Interviewer: The target is the bacterial putative enoyl-CoA hydratase echA12: MAFALHCDIRIAAEAARFGSVFIKAGFSSMDMGTSYLLPKIVGAGVARELMLTGRIIDADEAYRIKLVHEVVAADELLTAATTMARSIVDNNAYGVWQTKIGLNAALDAPSLRHAKEIENRTQILSGFTNNPAEAAKAHQEKRSPIWDPL

The starting nanobody, numbered sequentially like the target, is: QVQLVESGGGLVQAGGSLRLSCAASGRTKYTKQMGWFRQAPGKEREFVAAIRLSDGSAYYADSVKGRFTISRDNAKNTVYLQMNSLKPEDTAVYYCAAFATSYPGRYPDDAVYWGQGTQVTVSS

The predicted pose of the binder on its target:
Amino acid sequence: MAFALHCDIRIAAEAARFGSVFIKAGFSSMDMGTSYLLPKIVGAGVARELMLTGRIIDADEAYRIKLVHEVVAADELLTAATTMARSIVDNNAYGVWQTKIGLNAALDAPSLRHAKEIENRTQILSGFTNNPAEAAKAHQEKRSPIWDPL
Amino acid sequence: QVQLVESGGGLVQAGGSLRLSCAASGRTKYTKQMGWFRQAPGKEREFVAAIRLSDGSAYYADSVKGRFTISRDNAKNTVYLQMNSLKPEDTAVYYCAAFATSYPGRYPDDAVYWGQGTQVTVSS
């Protein structure tokens, strides 16, 4: 579980199982950033229950608590992951890069005001690329946009 | 593990309409979307339309927007493609496709199951 928490997106095969297993081995659940990441993903209440009990959950529960975004058959996993990744790469590369960096920074910001300082500067800089003009032109021409490379 | 059966193809004059059906059977628990691709002779299979089965959200290829409408009947595990204002360029074999993810699948490699295809011919 702990390694997967560092990913932006999680897709599980139906046989997947998740747990904070170190507590059952006589250690704590405080491992690999789990105490930081898990509450941000599933909420503090669900994170407390999972980390204090060490119970192992199945793929359907992981989906229900939003630990994973999709549950698929095992032989469909790579196709599902590739399709999801295409939803990201179909957007302009500068915007994707800056959104990922900016979101990671915002998640650690001490206040909304600090997060907005980064957010506002990032959006102004995005306006200096050619991509907003292409988006407007593609919309007027009723076609898909052709983004600049990074 | 999922079987897809298309129906409704045929010959139609330009400007006419057809409605395609695709019935899914088997282990459909993980089918999140269903949709349509088409292949004209000598061309690659291209995306037409797809619909998310959970909420009915649909998306279309630019070439068919405003003319084609995809819909679903979850009780029958069936999707429909209403094709209006048909053009000779729409002549192709239409294939039903199933997708394992809710994210848009616009490429043939995004589909996990295929139907056998149904011929649509639009005469001028």
């Amino acid at each position: 579980m702990a390694f997967a928490l560092h990913c932006d997106i999680r897709i599980a095969a139906e046989a997947a199982r998740f747990g904070s297993v170190f507590i059952k081995a006589g250690f704590s659940s405080m491992d690999m950033g789990t105490s930081y990441l898990l509450p941000k993903i599933v909420g503090a209440g669900v994170a407390r229950e999972l980390m204090l009990t060490g119970r192992i959950i199945d793929a359907d529960e992981a989906y229900r608590i939003k630990l994973v975004h999709e549950v698929v058959a095992a032989d469909e996993l790579l196709t599902a992951a590739t399709t999801m990744a295409r939803s990201i790469v179909d957007n302009n590369a500068y915007g994707v890069w800056q959104t990922k960096i900016g979101l990671n920074a915002a998640l650690d910001a001490p206040s909304l005001r600090h997060a907005k300082e980064i957010e506002n500067r990032t959006q102004i800089l995005s306006g200096f690329t050619n991509n907003p003009a292409e988006a407007a032109k593609a919309h007027q021409e009723k076609r898909s946009p052709i983004w600049d490379p990074l | 593990q999922v079987q897809l059966v298309e129906s409704g193809g045929g010959l139609v004059q330009a400007g006419g309409s057809l409605r395609l059906s695709c019935a899914a059977s088997g282990r459909t628990k993980y089918t999140k979307q269903m949709g349509w691709f088409r292949q004209a002779p000598g061309k690659e299979r291209e995306f037409v339309a797809a619909i998310r089965l959970s909420d009915g959200s649909a998306y279309y290829a630019d070439s068919v927007k405003g003319r084609f409408t995809i819909s679903r009947d979850n009780a029958k595990n069936t999707v429909y493609l209403q094709m209006n204002s048909l053009k000779p360029e729409d002549t192709a074999v239409y294939y039903c496709a199933a997708f394992a993810t809710s994210y848009p699948g616009r490429y043939p490699d995004d589909a996990v199951y295929w139907g056998q295809g149904t011929q649509v011919t639009v005469s001028s």

Designer: All structures and binding changes here are computed predictions, not measurements.

Interviewer: How does Y103R in the binder change affinity for the target?

Designer: It probably lowers it sharply. Y103, in CDR3, rests against M84 and S87 on a target helix, and with arginine the nanobody cannot be placed reliably. That patch seems to suit an aromatic ring better than a flexible, charged chain.

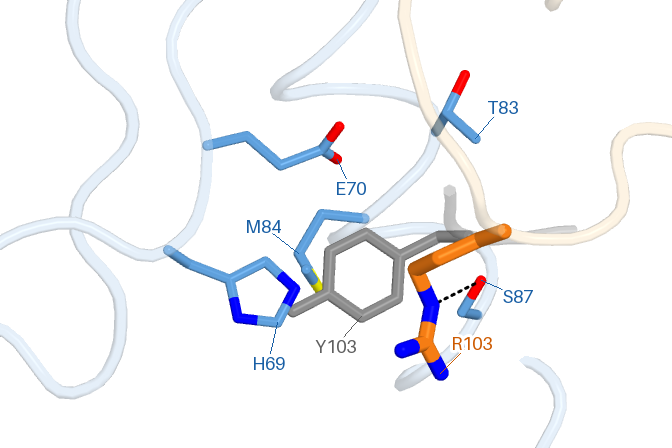
Y103R is shown near target M84 and S87, with the old side chain gray, the new one orange and target residues blue. Here and below, any dashes link polar atoms that lie close in one sampled model; the description keeps to bonds found in a majority of the models.

Interviewer: Does Y30G/D110K leave binding unchanged?

Designer: No, predicted binding falls steeply. Y30 in CDR1 hydrogen-bonds to target E14 and covers V71, V72 and A73, while D110 in CDR3 hydrogen-bonds to target T83 and forms a salt bridge with R86. No convincing complex remains. Losing the ring could be responsible, as could putting a positive charge beside R86.

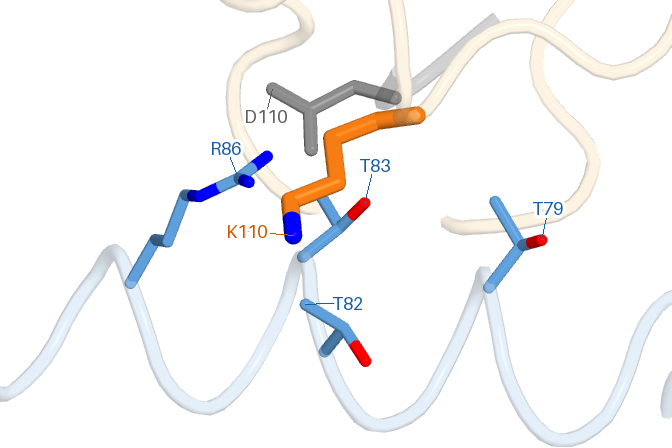
D110K is shown near target T83 and R86, with the variant laid onto the earlier design's pose.

Interviewer: Would A100G give a stronger or weaker binder?

Designer: Stronger, by prediction, and it becomes the working design. The CDR3 alanine presses against target E76, whereas glycine only grazes V72 and E76. Removing the methyl group may relieve crowding or let the loop bend more comfortably.

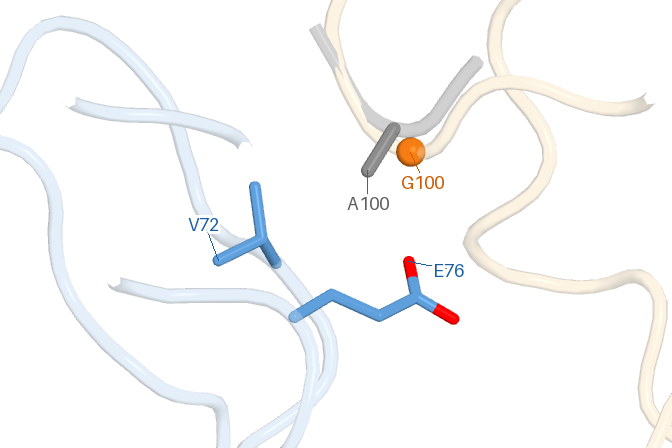
A100G is shown beside target V72 and E76.

Interviewer: Is R27G/Y30F expected to increase affinity?

Designer: No, little change is expected, so neither swap is kept. Binder position 27 has no steady partner before or after, and F30 covers target E14, V71, V72 and A73 just as tyrosine does. Framework D62 gains contacts with target R143 and S144 without a net benefit. The ring at 30 may matter more than its hydroxyl.

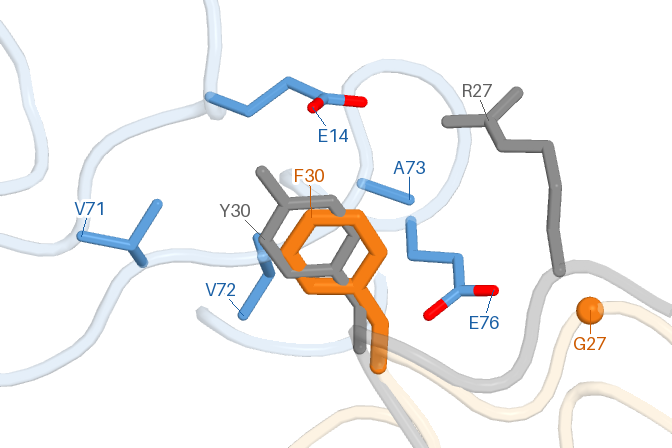
R27G/Y30F is shown with target E14, V71, V72 and A73.

Interviewer: Would Y103L tighten or loosen the grip?

Designer: Loosen it greatly, the prediction says. In the working design, Y103 lies against target T83 and M84, and leucine leaves no dependable binding arrangement. Being hydrophobic is apparently not enough here, perhaps because leucine lacks tyrosine's reach and flat face.

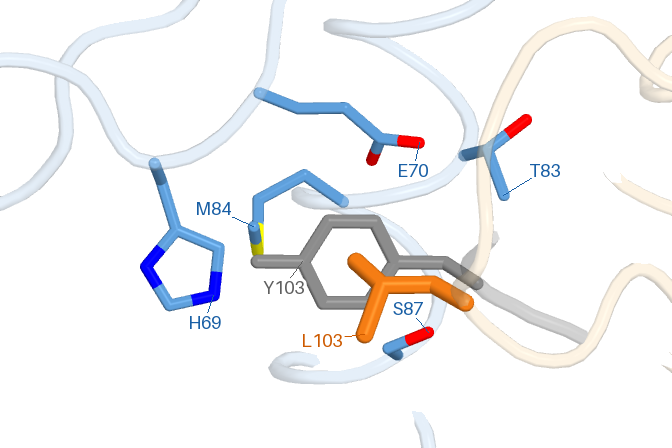
Y103L is shown near target T83, M84 and S87.

Interviewer: Does G100K make the nanobody bind better?

Designer: No, it is predicted to bind far worse. Glycine just brushes target V72 and E76, and with lysine the complex becomes uncertain. A positive charge near E76 looks attractive, but there may be no room for the long chain that carries it.

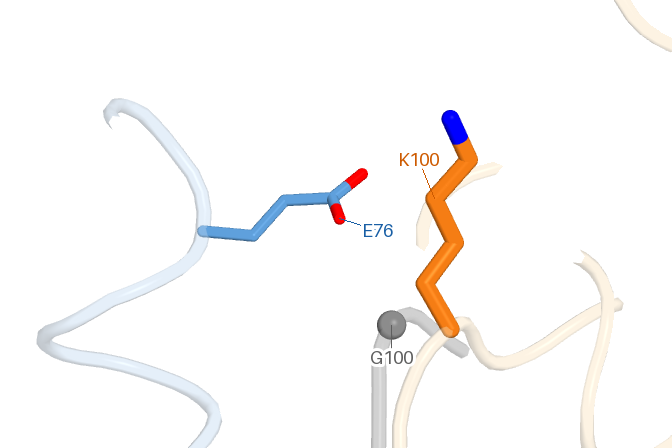
G100K is shown next to target E76.

Interviewer: What does V112L do to affinity?

Designer: It probably lowers it. V112 in CDR3 touches both E76 and T79 on the target helix, while leucine keeps only E76. Binder D110 also stops packing against target T83, although framework D62 picks up target R143 and S144. The longer side chain may nudge the loop off its seat.

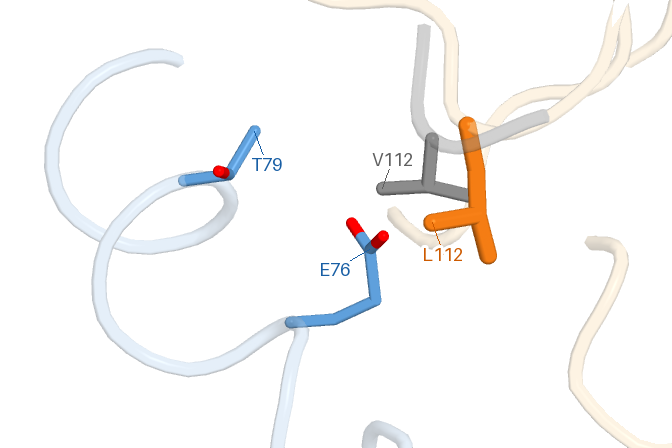
V112L is shown with target E76 and T79.

Interviewer: Does binding stay the same with Y113R?

Designer: No, predicted binding goes up, and the working design is now A100G/Y113R. The tyrosine, at the end of CDR3, only skims target E76, and arginine has no consistent partner, so direct contacts don't explain the gain. General attraction to the acidic target residues D75 and E76 is one possibility.

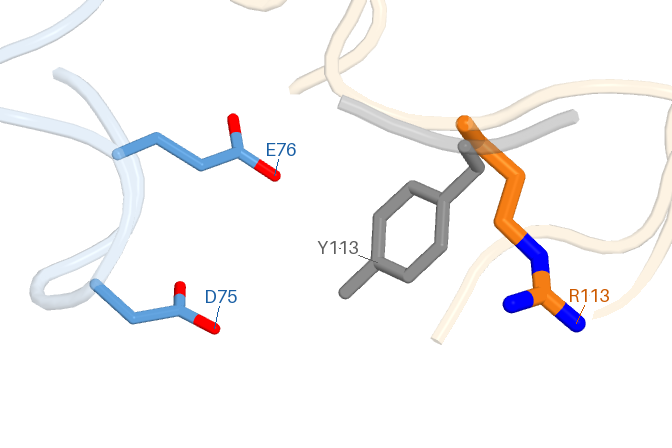
Y113R is shown near target D75 and E76.

Interviewer: On that background, would you call Y103R a stronger or weaker binder?

Designer: Much weaker, as modelled. Y103 now sits against target E70, T83 and M84, and arginine again leaves the nanobody without a credible placement. Even with acidic E70 nearby, a positive charge seems unable to replace the ring's packing.

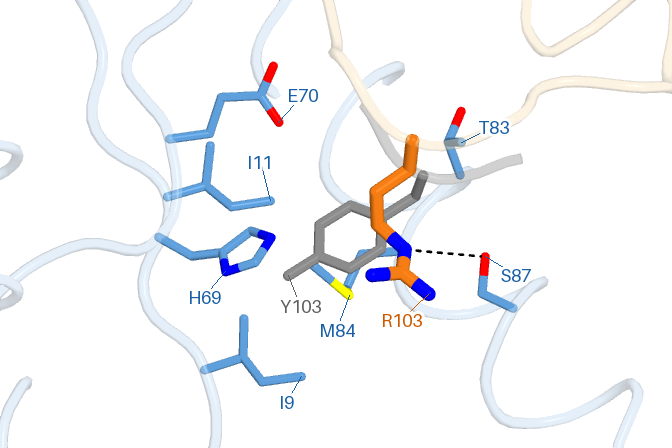
Y103R is shown among target H69, E70, T83 and M84.

Interviewer: Should we expect D109E to increase affinity?

Designer: No, it is expected to stay about the same, so aspartate remains. D109 in CDR3 makes only glancing contact with target T79 and R86, and glutamate with T79 alone. Lengthening a peripheral side chain while keeping its charge probably disturbs little.

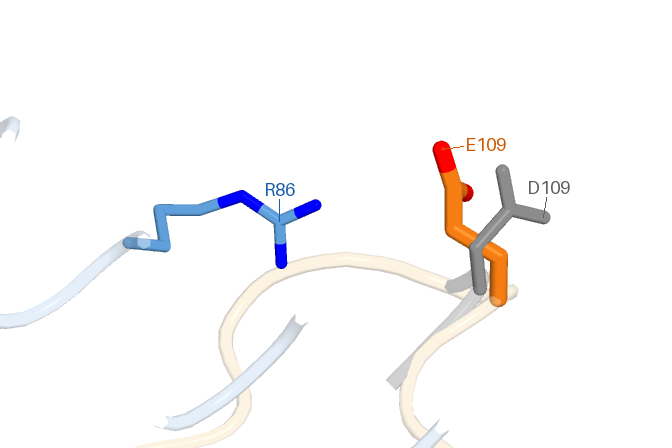
D109E is shown near target R86.

Interviewer: Would R27S make the grip tighter or looser?

Designer: Neither, in the prediction, and arginine stays. In this working design, R27 in CDR1 forms a salt bridge with target E14, while serine makes no lasting contact. The bridge seems to add little, as often happens when water competes for both charges.

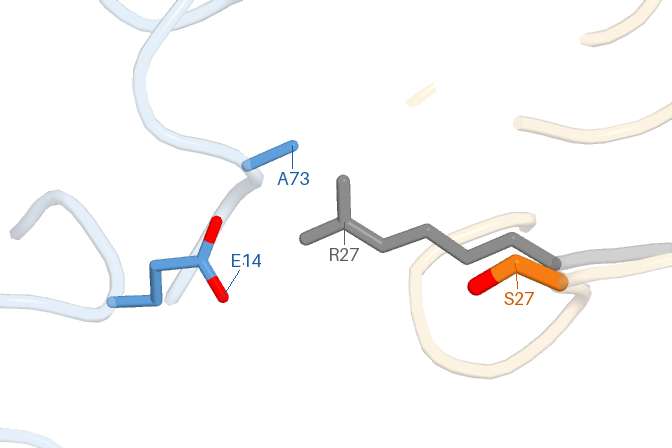
R27S is shown with target E14 and A73.

Interviewer: Does P104S/D110H improve binding?

Designer: No, computed binding is far worse, with no trustworthy complex. Binder P104 only grazes target T83 and S87, but D110 holds T83 by a hydrogen bond and R86 by a salt bridge. Histidine removes the negative charge and serine may slacken the loop. Their effects can't be separated here.

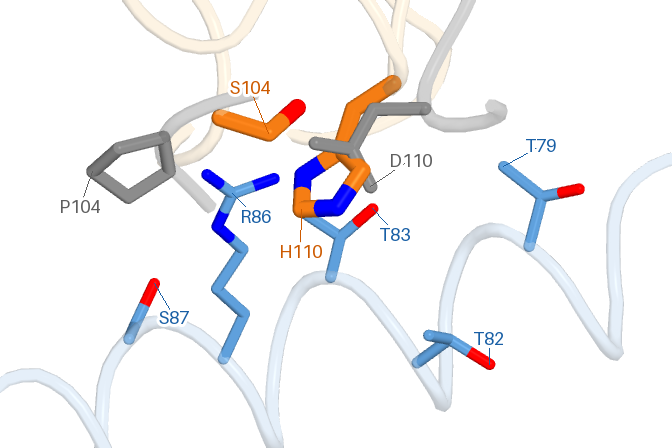
P104S/D110H is shown near target T83, R86 and S87.

Interviewer: How does G100A affect affinity?

Designer: It probably lowers it. The restored alanine packs against target V72 and E76. Binder K29 gains a salt bridge to target D60 and binder V112 reaches target T79, but Y103 loses its contact with target T83. Added contacts need not mean a better fit, and the methyl group may shift the loop unfavorably.

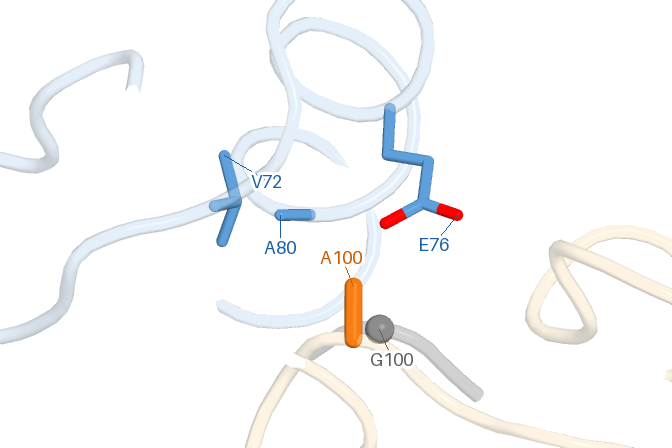
G100A is shown beside target V72, E76 and A80.

Interviewer: Does D110T leave binding as it is?

Designer: No, modelled binding goes down. Threonine still leans on target T83, but the hydrogen bond to it and the salt bridge with R86 disappear. Since this swap stands alone, it suggests that aspartate's polar interactions contribute beyond simply filling the space.

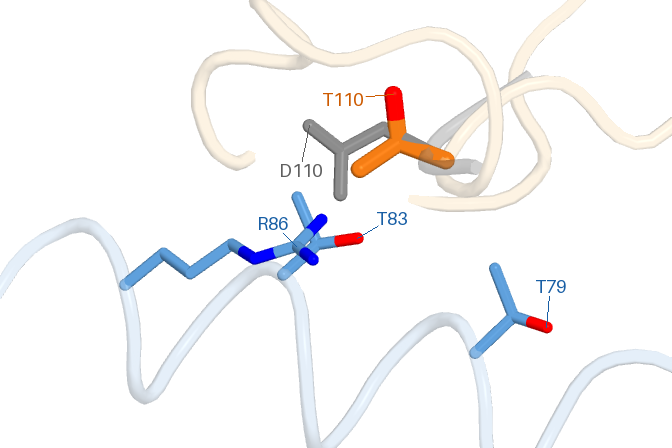
D110T is shown with target T79, T83 and R86.

Interviewer: With Y103R/V112T, is the result stronger or weaker?

Designer: It is predicted to be far weaker. Binder Y103 contacts target E70, T83 and M84, and binder V112 contacts target E76, but the variant has no well-defined docking. Y103R alone causes a large loss, so this says little about threonine at 112.

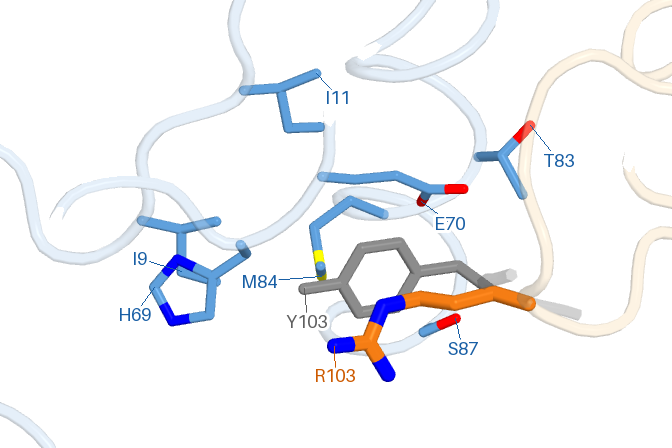
Y103R is shown near target E70, T83 and M84.

Interviewer: Is Y103P/Y107K expected to raise affinity?

Designer: No, a large decrease is expected, and the nanobody's position becomes unclear. CDR3 loses two rings, Y103 against target E70, T83 and M84, and Y107 against target R86. Proline may also distort the backbone and lysine may repel R86, but neither effect is isolated.

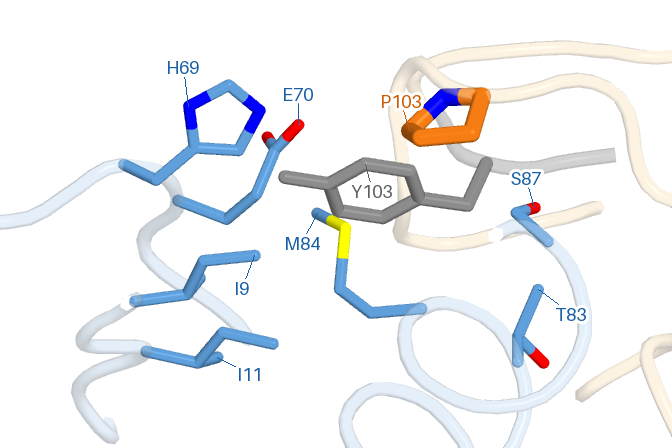
Y103P is shown among target E70, T83, M84 and S87.

Interviewer: Would T101G/G105M tighten or loosen the hold?

Designer: Tighten it, by prediction, and both swaps join the working design. Binder T101 hydrogen-bonds to target E70 and touches A80 and T83, whereas glycine only skims E70, V72 and A80. Binder G105 grazes target T83, and methionine there finds no steady partner.

Elsewhere, binder F99 settles against target T79 and A80, and binder K29 pairs with target D60. Y30 gives up its hydrogen bond to target E14 and its contact with A73, and D110 loses its hydrogen bond to target T83. The loop may be reseating, though neither swap can take the credit alone.

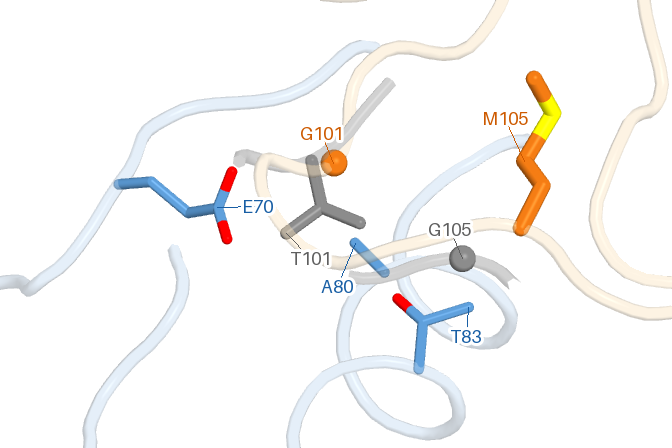
T101G/G105M is shown with target E70, A80 and T83.

Interviewer: Does Y103L make this version bind better?

Designer: No, predicted binding is much worse. Y103 now hydrogen-bonds to target H69 while lying along T83, M84 and S87, and leucine yields no reliable complex. Its side chain cannot make that bond and probably covers less of the helix.

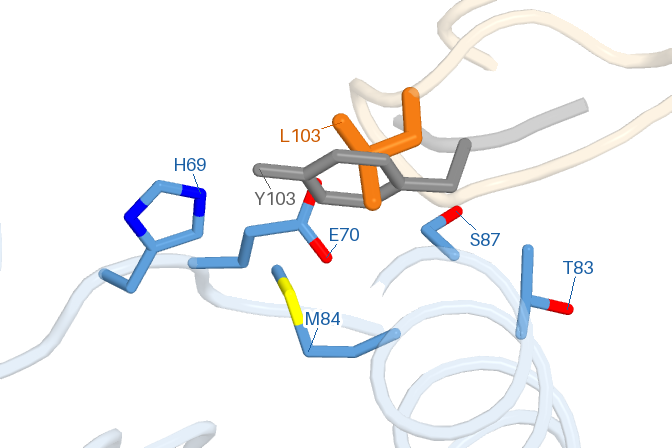
Y103L is shown near target H69, T83, M84 and S87.

Interviewer: Which design comes out best overall?

Designer: A100G/T101G/G105M/Y113R, which is predicted to bind far better than the start, with moderate confidence in its interface. Its sequence is: QVQLVESGGGLVQAGGSLRLSCAASGRTKYTKQMGWFRQAPGKEREFVAAIRLSDGSAYYADSVKGRFTISRDNAKNTVYLQMNSLKPEDTAVYYCAAFGGSYPMRYPDDAVRWGQGTQVTVSS

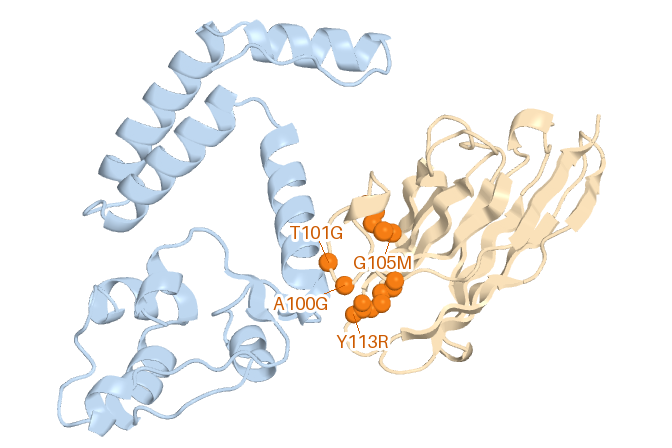
The whole final complex is shown with the target pale blue, the binder pale orange and the side chains that differ from the start as orange spheres.

Interviewer: What does this target want from a binder?

Designer: The predictions favor a CDR3 that fits along the target helix from D75 to D90. The clearest preference is for tyrosine at binder position 103, against target T83, M84 and S87. Aspartate is favored at 110, opposite target R86, and valine over leucine at 112. Position 100 does best as glycine, whose backbone hydrogen-bonds to target E76 in the final model. G101 and M105 are favored as a pair, and so is arginine on its own at 113, which ends up forming salt bridges with target D75 and E76.

Other contacts help carry the modelled interface, though no single swap tests them. Binder F99 and Y107 lie on the helix, binder R106 pairs with target D90 despite sitting near positive R86, and binder S102 and K32 hydrogen-bond to target E70 and the V71 backbone, respectively. Binder K29 pairs with target D60, and an aromatic ring at 30 covers target E14, V71 and V72.

Binder positions 27 and 109 tolerate the swaps tried. The predictions argue against arginine or leucine at 103, extra bulk at 100 or 112, and giving up the negative charge at 110.